# Substitutions in a minibinder against TIR domain-containing adapter molecule 2

The target is TIR domain-containing adapter molecule 2.

Target sequence: EVHSSDEDPENVFYKFVILHSGNDIDEANRLLHLLQNKFCIKPGIIFAEMPSGRHLLQNLNDAVNRSAWTIILLTEHFLSEAWCEFQSYASLMNALNKQHKYNSVIPLRPLNNPLPREKTPCVLQTINALEEDSPGFAKQVQKIFQESKYRQQKAIWEKERTMLQNQGHA

Starting binder: SDEEWLIEAYIRNAEMDIAVAIETIGALEVLYRRYKKAGDEDQAEEARRFIRQFRRELRRLRRELRRLRRELRRLQ

In silico complex, binder last:
Amino acid sequence: EVHSSDEDPENVFYKFVILHSGNDIDEANRLLHLLQNKFCIKPGIIFAEMPSGRHLLQNLNDAVNRSAWTIILLTEHFLSEAWCEFQSYASLMNALNKQHKYNSVIPLRPLNNPLPREKTPCVLQTINALEEDSPGFAKQVQKIFQESKYRQQKAIWEKERTMLQNQGHA
Amino acid sequence: SDEEWLIEAYIRNAEMDIAVAIETIGALEVLYRRYKKAGDEDQAEEARRFIRQFRRELRRLRRELRRLRRELRRLQ
């Protein structure tokens, strides 16, 4: 039987979420449309559009739990503004830890206002970043966002929801 | 069963997270030594803080992997 429609936000599992500074909504949206339209990598969402009426940490957990990949948008605004808003990098790492998603974090330096490599926190330097201005960007995007990994993560997410429903009826 | 399948998936995820944590610690240790040689004490301390954090997380992941493996055996 046909399951719920795309208009039911509780049933969407995203390929990626873009974490960004509040001052980078336009750049985050540009990247969202680039990935979805040019690279056909969908569905995606930016963090500002996640449904919320709760605290920041809960919203971050929700974003990570409902996506296969977490893109960290590295602009000059990110460290000076997003760092304060997320309270610390430790809050982000706790969210990723809880969801067993270390392997799915993708730092990305966009064309507009990129955070220089030397200003990047050392822990993020241990992860290969996507550089939008690199000649190899398109190849790296295709290599990272593999459909099989998305399907595996989506299957885990779906089974967890089914098991929670069964526990509720027990 | 769905429960068995899910536990097997969690085991694979934990194994990958352990491998990533080990690689990350190694890379941070290289960065720490470079910062110390350059006299950049602020960056050296930041690297050391993350090394401690990832070592704690590695211990947690290994405990969780053992728990998941025991749980899988009970279901089989």

All structures and binding effects described here are computed, and none has been measured.

## Step 1: F50W

F50W, in the binder's second helix, is expected to help binding. Phe50 lies against the target's Tyr89 and Val123, whereas Trp50 meets Ala90 and Val123. The broader indole ring probably covers this nonpolar patch better. This variant becomes the parent, the best design so far and the base for further substitutions.

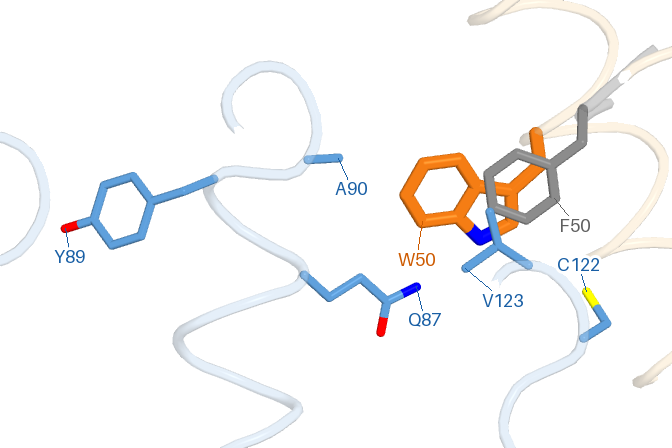
F50W beside target Tyr89, Ala90 and Val123, with the old side chain gray, the new one orange and target residues blue. In every panel, a dashed line is a polar contact in that particular model; only those that persist from model to model count as bonds in the text.

## Step 2: A9E+L31V+Y35W+R60Y

A9E+L31V+Y35W+R60Y is predicted to diminish binding sharply. Glu9 stays against target Ile156 and adds a hydrogen bond to Gln152, while Tyr60 only grazes Asn97. However, binder positions 31 and 35 both let go of target Cys122, and binder Thr24 leaves Thr126. Weaker packing along the first helix may outweigh the new bond. The parent stays.

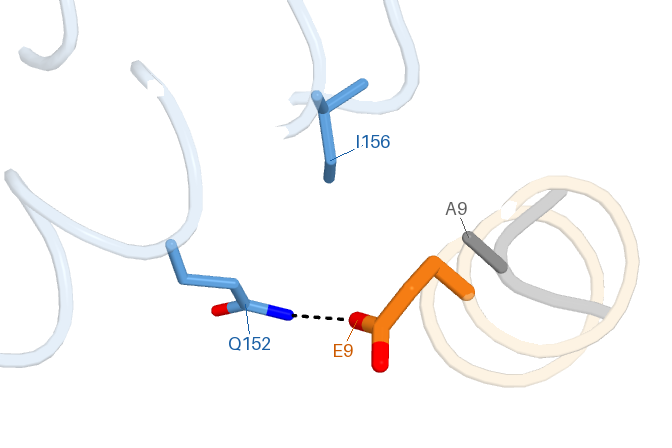
A9E with target Gln152 and Ile156.

## Step 3: A27K+L31F

A boost in binding is predicted for A27K+L31F, both in the first helix. Lys27 retains alanine's contact with target Thr126 and adds a hydrogen bond to its backbone. Phe31 trades leucine's contact with target Cys122 for Gln125 and Thr126. Either substitution could account for the gain, and both are carried forward.

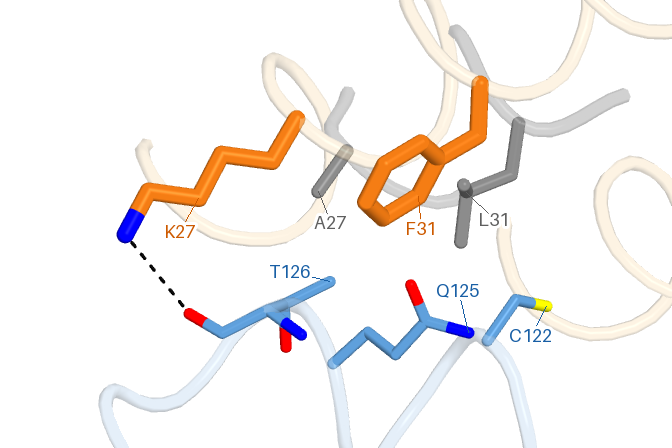
A27K+L31F near target Cys122, Gln125 and Thr126.

## Step 4: D17V+V20L+E46W+E57F

D17V+V20L+E46W+E57F is expected to hurt badly. The variant cannot be placed reliably on the target, so its contacts are unknown. In the parent, Asp17 rests against target His100 and Tyr102 and hydrogen-bonds to the Tyr102 backbone. A valine side chain cannot make that bond, which may be part of the cost. The set is dropped.

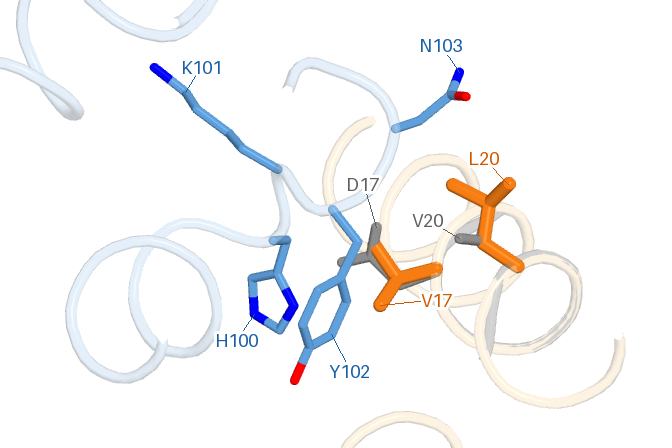
D17V+V20L laid onto the parent's pose, beside target His100 through Asn103.

## Step 5: M16E+T24R+Q53F+L68Y

Together, M16E+T24R+Q53F+L68Y are predicted to boost binding. In the first helix, Glu16 hydrogen-bonds to target Asn103, which methionine merely touched. Arg24 keeps threonine's contact with target Thr126, extends to Ile127 and bonds to the Tyr102 backbone.

In the second helix, previously unengaged positions join the interface: Phe53 covers target Ala90 and Met93, and Tyr68 leans on and hydrogen-bonds to target His100. Binder Trp50 also reaches Phe86. Matching polar groups to the loop and a ring to the nonpolar patch plausibly helps, though no substitution can be credited alone. All four enter the parent.

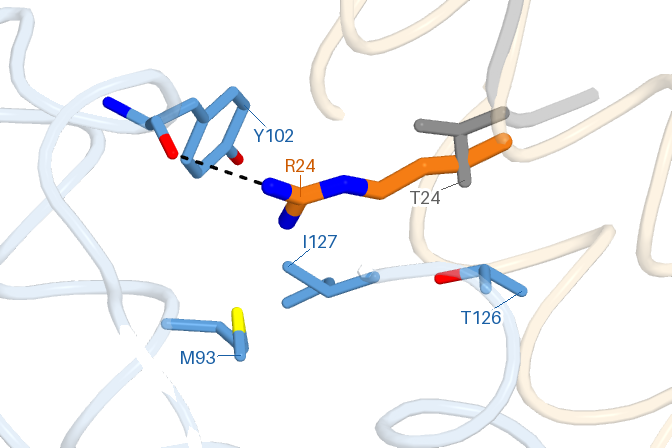
T24R among target Met93, Tyr102, Thr126 and Ile127.

## Step 6: W50A

W50A is predicted to diminish binding. The parent's Trp50 spans target Phe86, Tyr89, Ala90, Met93 and Val123, while alanine just brushes Val123. Contacts with target Asn97, His100 and Lys101 are also lost elsewhere. Taken with step 1, this suggests that the patch rewards a large nonpolar surface. Trp50 is retained.

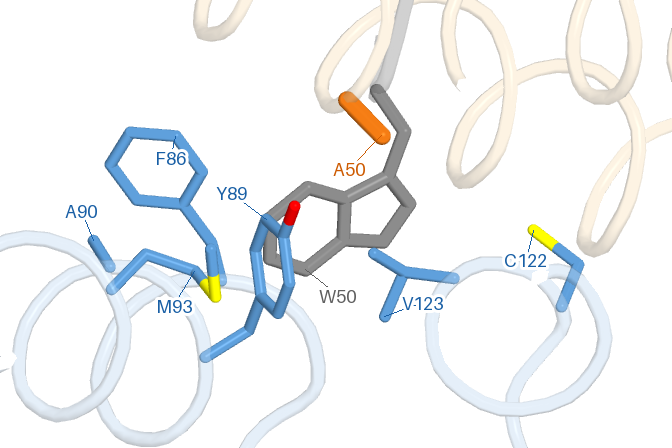
W50A facing target Phe86, Tyr89, Ala90, Met93 and Val123.

## Step 7: I7L

I7L leaves predicted binding about the same. Neither side chain at this first-helix position holds a lasting contact with the target, which probably explains the tolerance. Binder Phe31 picks up target Cys122 without evident benefit, and the parent is unchanged.

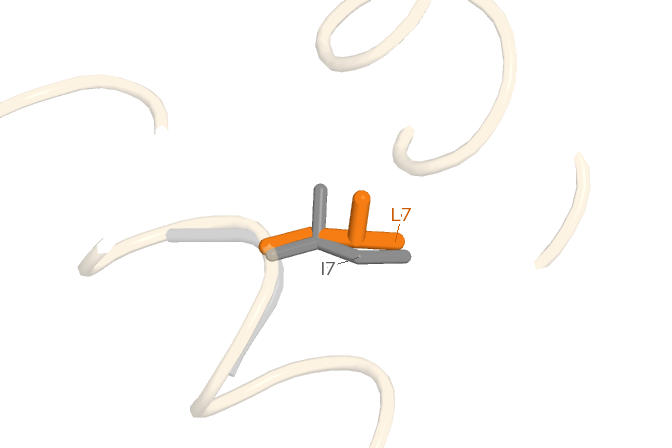
I7L, with no target residue close enough to draw.

## Step 8: K37R+D42E

K37R+D42E is expected to make little difference. Position 37 in the first helix and position 42 in the second do not engage the target before or after, and each keeps its charge. Neither substitution is adopted.

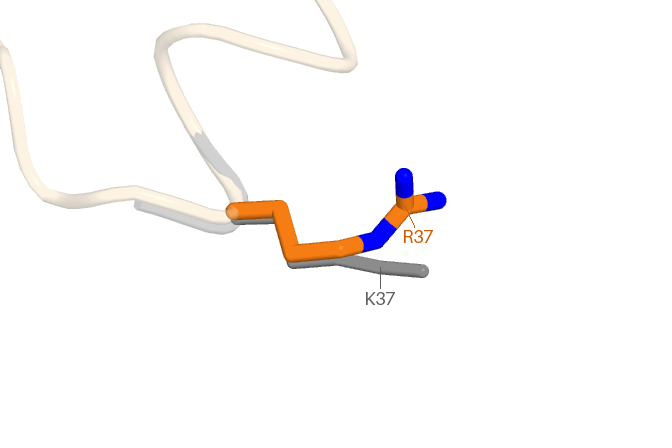
K37R, with no target residue within drawing range.

## Step 9: F31W

With F31W, binding is predicted to diminish. Phe31 lies across target Gln125 and Thr126, but tryptophan keeps only Gln125. The enlargement that helps at position 50 seems to fit less well here, so Phe31 stays.

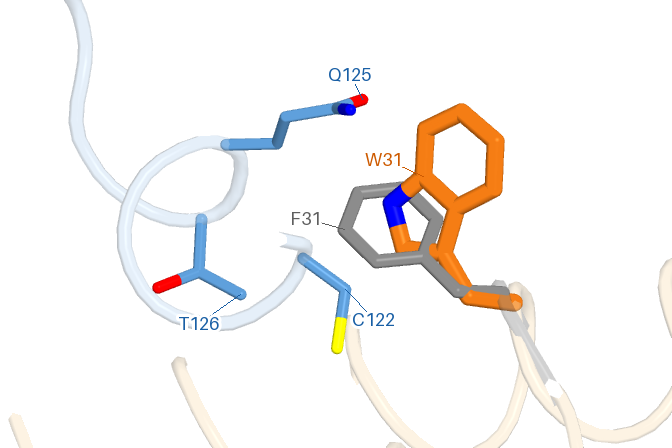
F31W next to target Cys122, Gln125 and Thr126.

## Step 10: A19P+V20T

No clear change in binding is predicted for A19P+V20T. Val20 touches target Tyr102 and Asn103; threonine gives up the former and hydrogen-bonds to the latter. Among other shifts, binder Glu16 gains a salt bridge to target Lys149, and binder Leu61 leaves Asn97. Position 19 stays out of the interface, but proline tends to disrupt helices and might offset any gain. The pair is not kept.

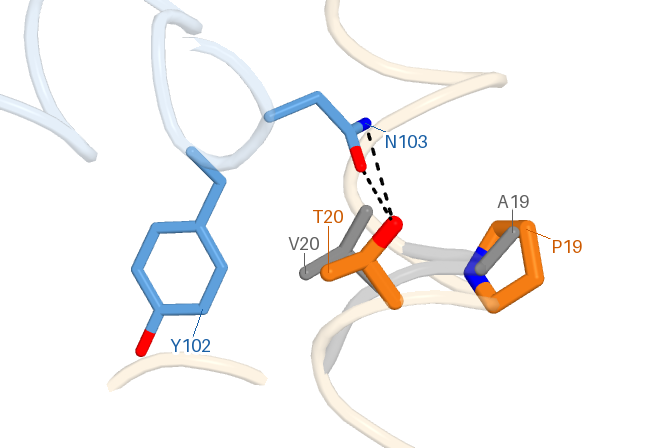
A19P+V20T with target Tyr102 and Asn103.

## Step 11: A14T+E64N

A14T+E64N is expected to neither help nor hurt. Both positions retreat from target His100: Thr14 touches it more lightly than alanine does, and Asn64 loses glutamate's faint contact. Gains elsewhere, including binder Tyr10 meeting His100 and binder Glu57 bonding to Tyr102, may compensate. The parent stands.

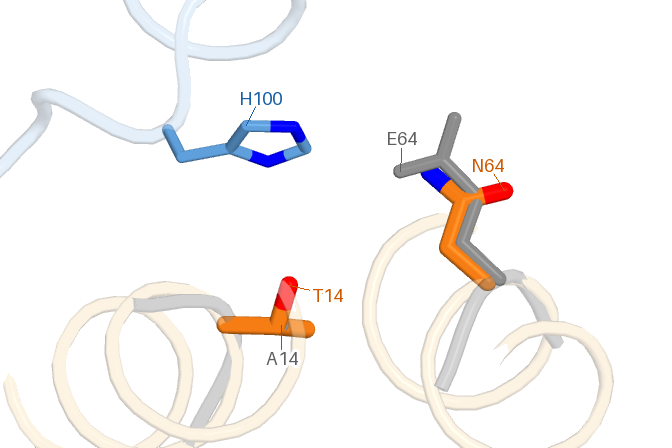
A14T+E64N around target His100.

## Step 12: E3R

Predicted binding holds steady with E3R. Near the start of the first helix, arginine settles against target Met163, which glutamate only skims. Neither the closer contact nor the reversed charge appears to matter much, and Glu3 remains.

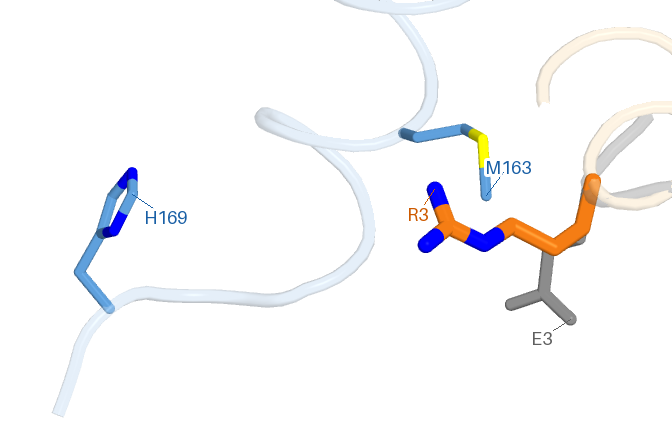
E3R near target Met163 and His169.

## Step 13: L75V

L75V is expected to be neutral. At the far end of the second helix, neither leucine nor the smaller valine has a steady partner on the target. The parent keeps Leu75.

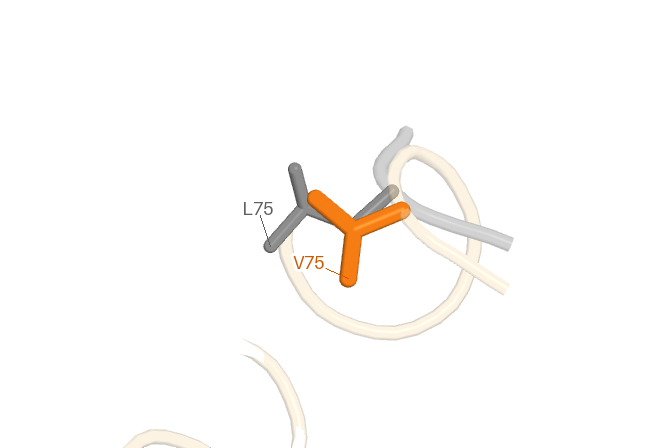
L75V, with no target residue near enough to show.

## Step 14: W5F

W5F has little predicted effect on binding. Phenylalanine lies against target Ala155, Ile156 and Lys159 just as tryptophan does, so the smaller ring seems sufficient at this first-helix position. Trp5 stays in the parent.

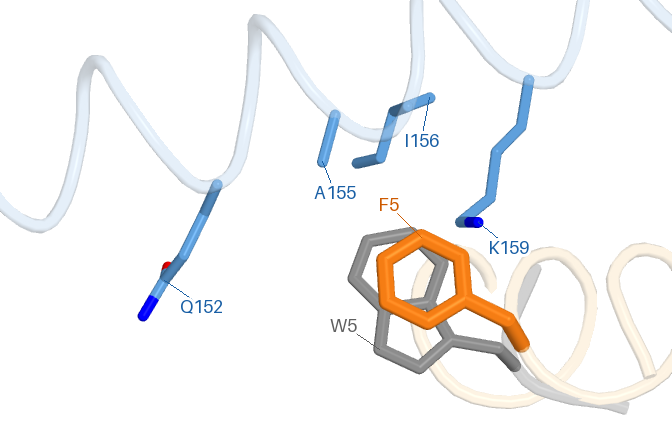
W5F alongside target Ala155, Ile156 and Lys159.

## Step 15: W5S+A47Y

W5S+A47Y is expected to hurt binding greatly. Ser5 hydrogen-bonds to target Lys159 but gives up the ring's packing against Ala155, Ile156 and Lys159, and binder Asp2 loses its salt bridge to that lysine. In the second helix, Tyr47 presses on target Cys122, which alanine scarcely reaches, while binder Leu28 and Phe31 lose Cys122 and Thr126, respectively. Lost nonpolar cover, crowding by tyrosine or both could be responsible. Neither is kept.

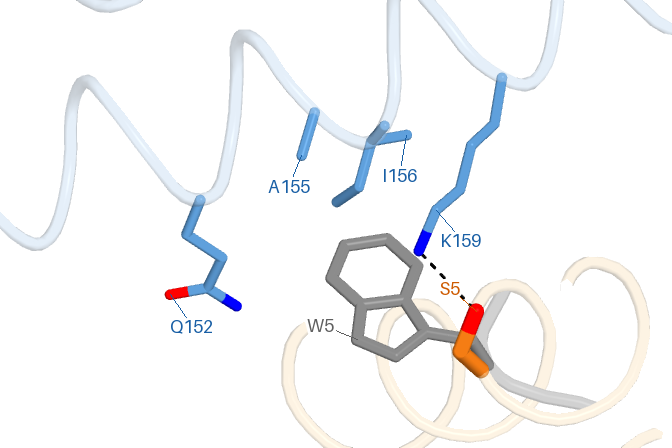
W5S alongside target Ala155, Ile156 and Lys159.

## Step 16: L6K+V20S+A21R+L28Y

For L6K+V20S+A21R+L28Y, predicted binding diminishes steeply. No dependable bound arrangement emerges, leaving only the parent's contacts as clues. There, Leu6 meets target Ile156, Lys159 and Glu160, Val20 and Ala21 sit by target Tyr102, and Leu28 meets target Cys122 and Thr126. Adding charge, polarity and bulk may spoil this face of the first helix. The parent is retained.

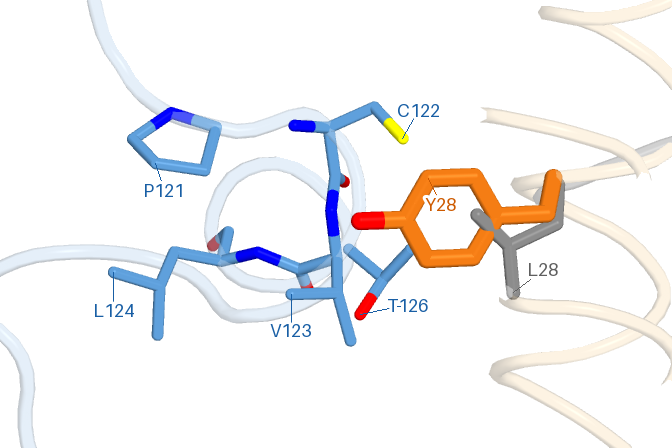
L28Y laid onto the parent's pose, near target Cys122, Val123 and Thr126.

## Step 17: D17T+F31R+F53L+L61Y

D17T+F31R+F53L+L61Y is predicted to diminish binding severely. Thr17 still touches target Tyr102 but loses aspartate's His100 contact and its bonds to the Lys101 and Tyr102 backbone. Leu53 leaves target Met93 and hardly reaches Ala90. Arg31 bonds to target Gln125 but releases Thr126, and binder Lys27 loses its bond there too. Tyr61 adds hydrogen bonds to target Asn97, apparently too little to repay these losses. The set is discarded.

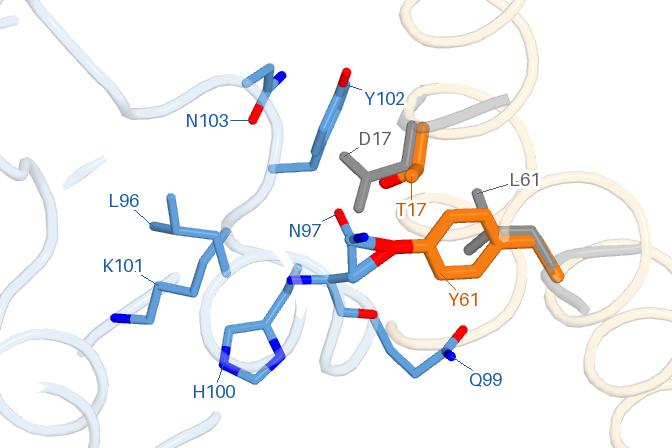
D17T+L61Y with target Asn97, His100, Lys101 and Tyr102.

## The resulting design

The best design is the parent from step 5, carrying M16E+T24R+A27K+L31F+F50W+Q53F+L68Y. It is predicted to bind far better than the starting binder, and its interface is modelled with confidence.

Final sequence: SDEEWLIEAYIRNAEEDIAVAIERIGKLEVFYRRYKKAGDEDQAEEARRWIRFFRRELRRLRRELRRYRRELRRLQ

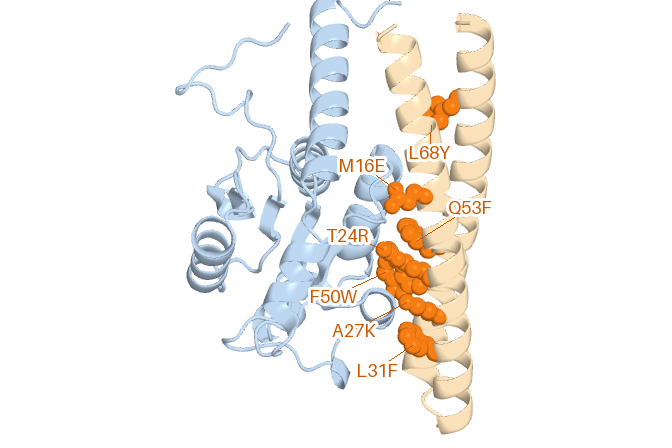
The whole final complex, with the target pale blue, the binder pale orange and side chains that differ from the start as orange spheres.

## What this target wants from a binder

The predictions favor a large aromatic side chain over the target's Phe86, Tyr89, Ala90, Met93 and Val123. Binder Trp50 has the clearest support, outperforming both phenylalanine and alanine, and Phe53 and Phe54 extend its cover. Ring size must suit the site, however: binder position 31, over target Gln125 and Thr126, prefers phenylalanine to tryptophan, while position 5, beside target Ile156, accepts either.

Along the target loop from His100 to Asn103, the favored design offers hydrogen-bonding side chains: Glu16, Asp17, Arg24 and Tyr68. Its Lys27 likewise bonds to the backbone of target Thr126. Evidence for these residues comes from combined substitutions, so their individual worth is uncertain.

The predictions disfavor shrinking binder position 50, as well as combinations that remove Asp17, pull positions 31 and 35 off the target, or put polar residues at the packing positions 5, 6 and 28. Extra hydrogen bonds do not reliably make up for lost packing, and conservative substitutions away from the interface bring no predicted gain.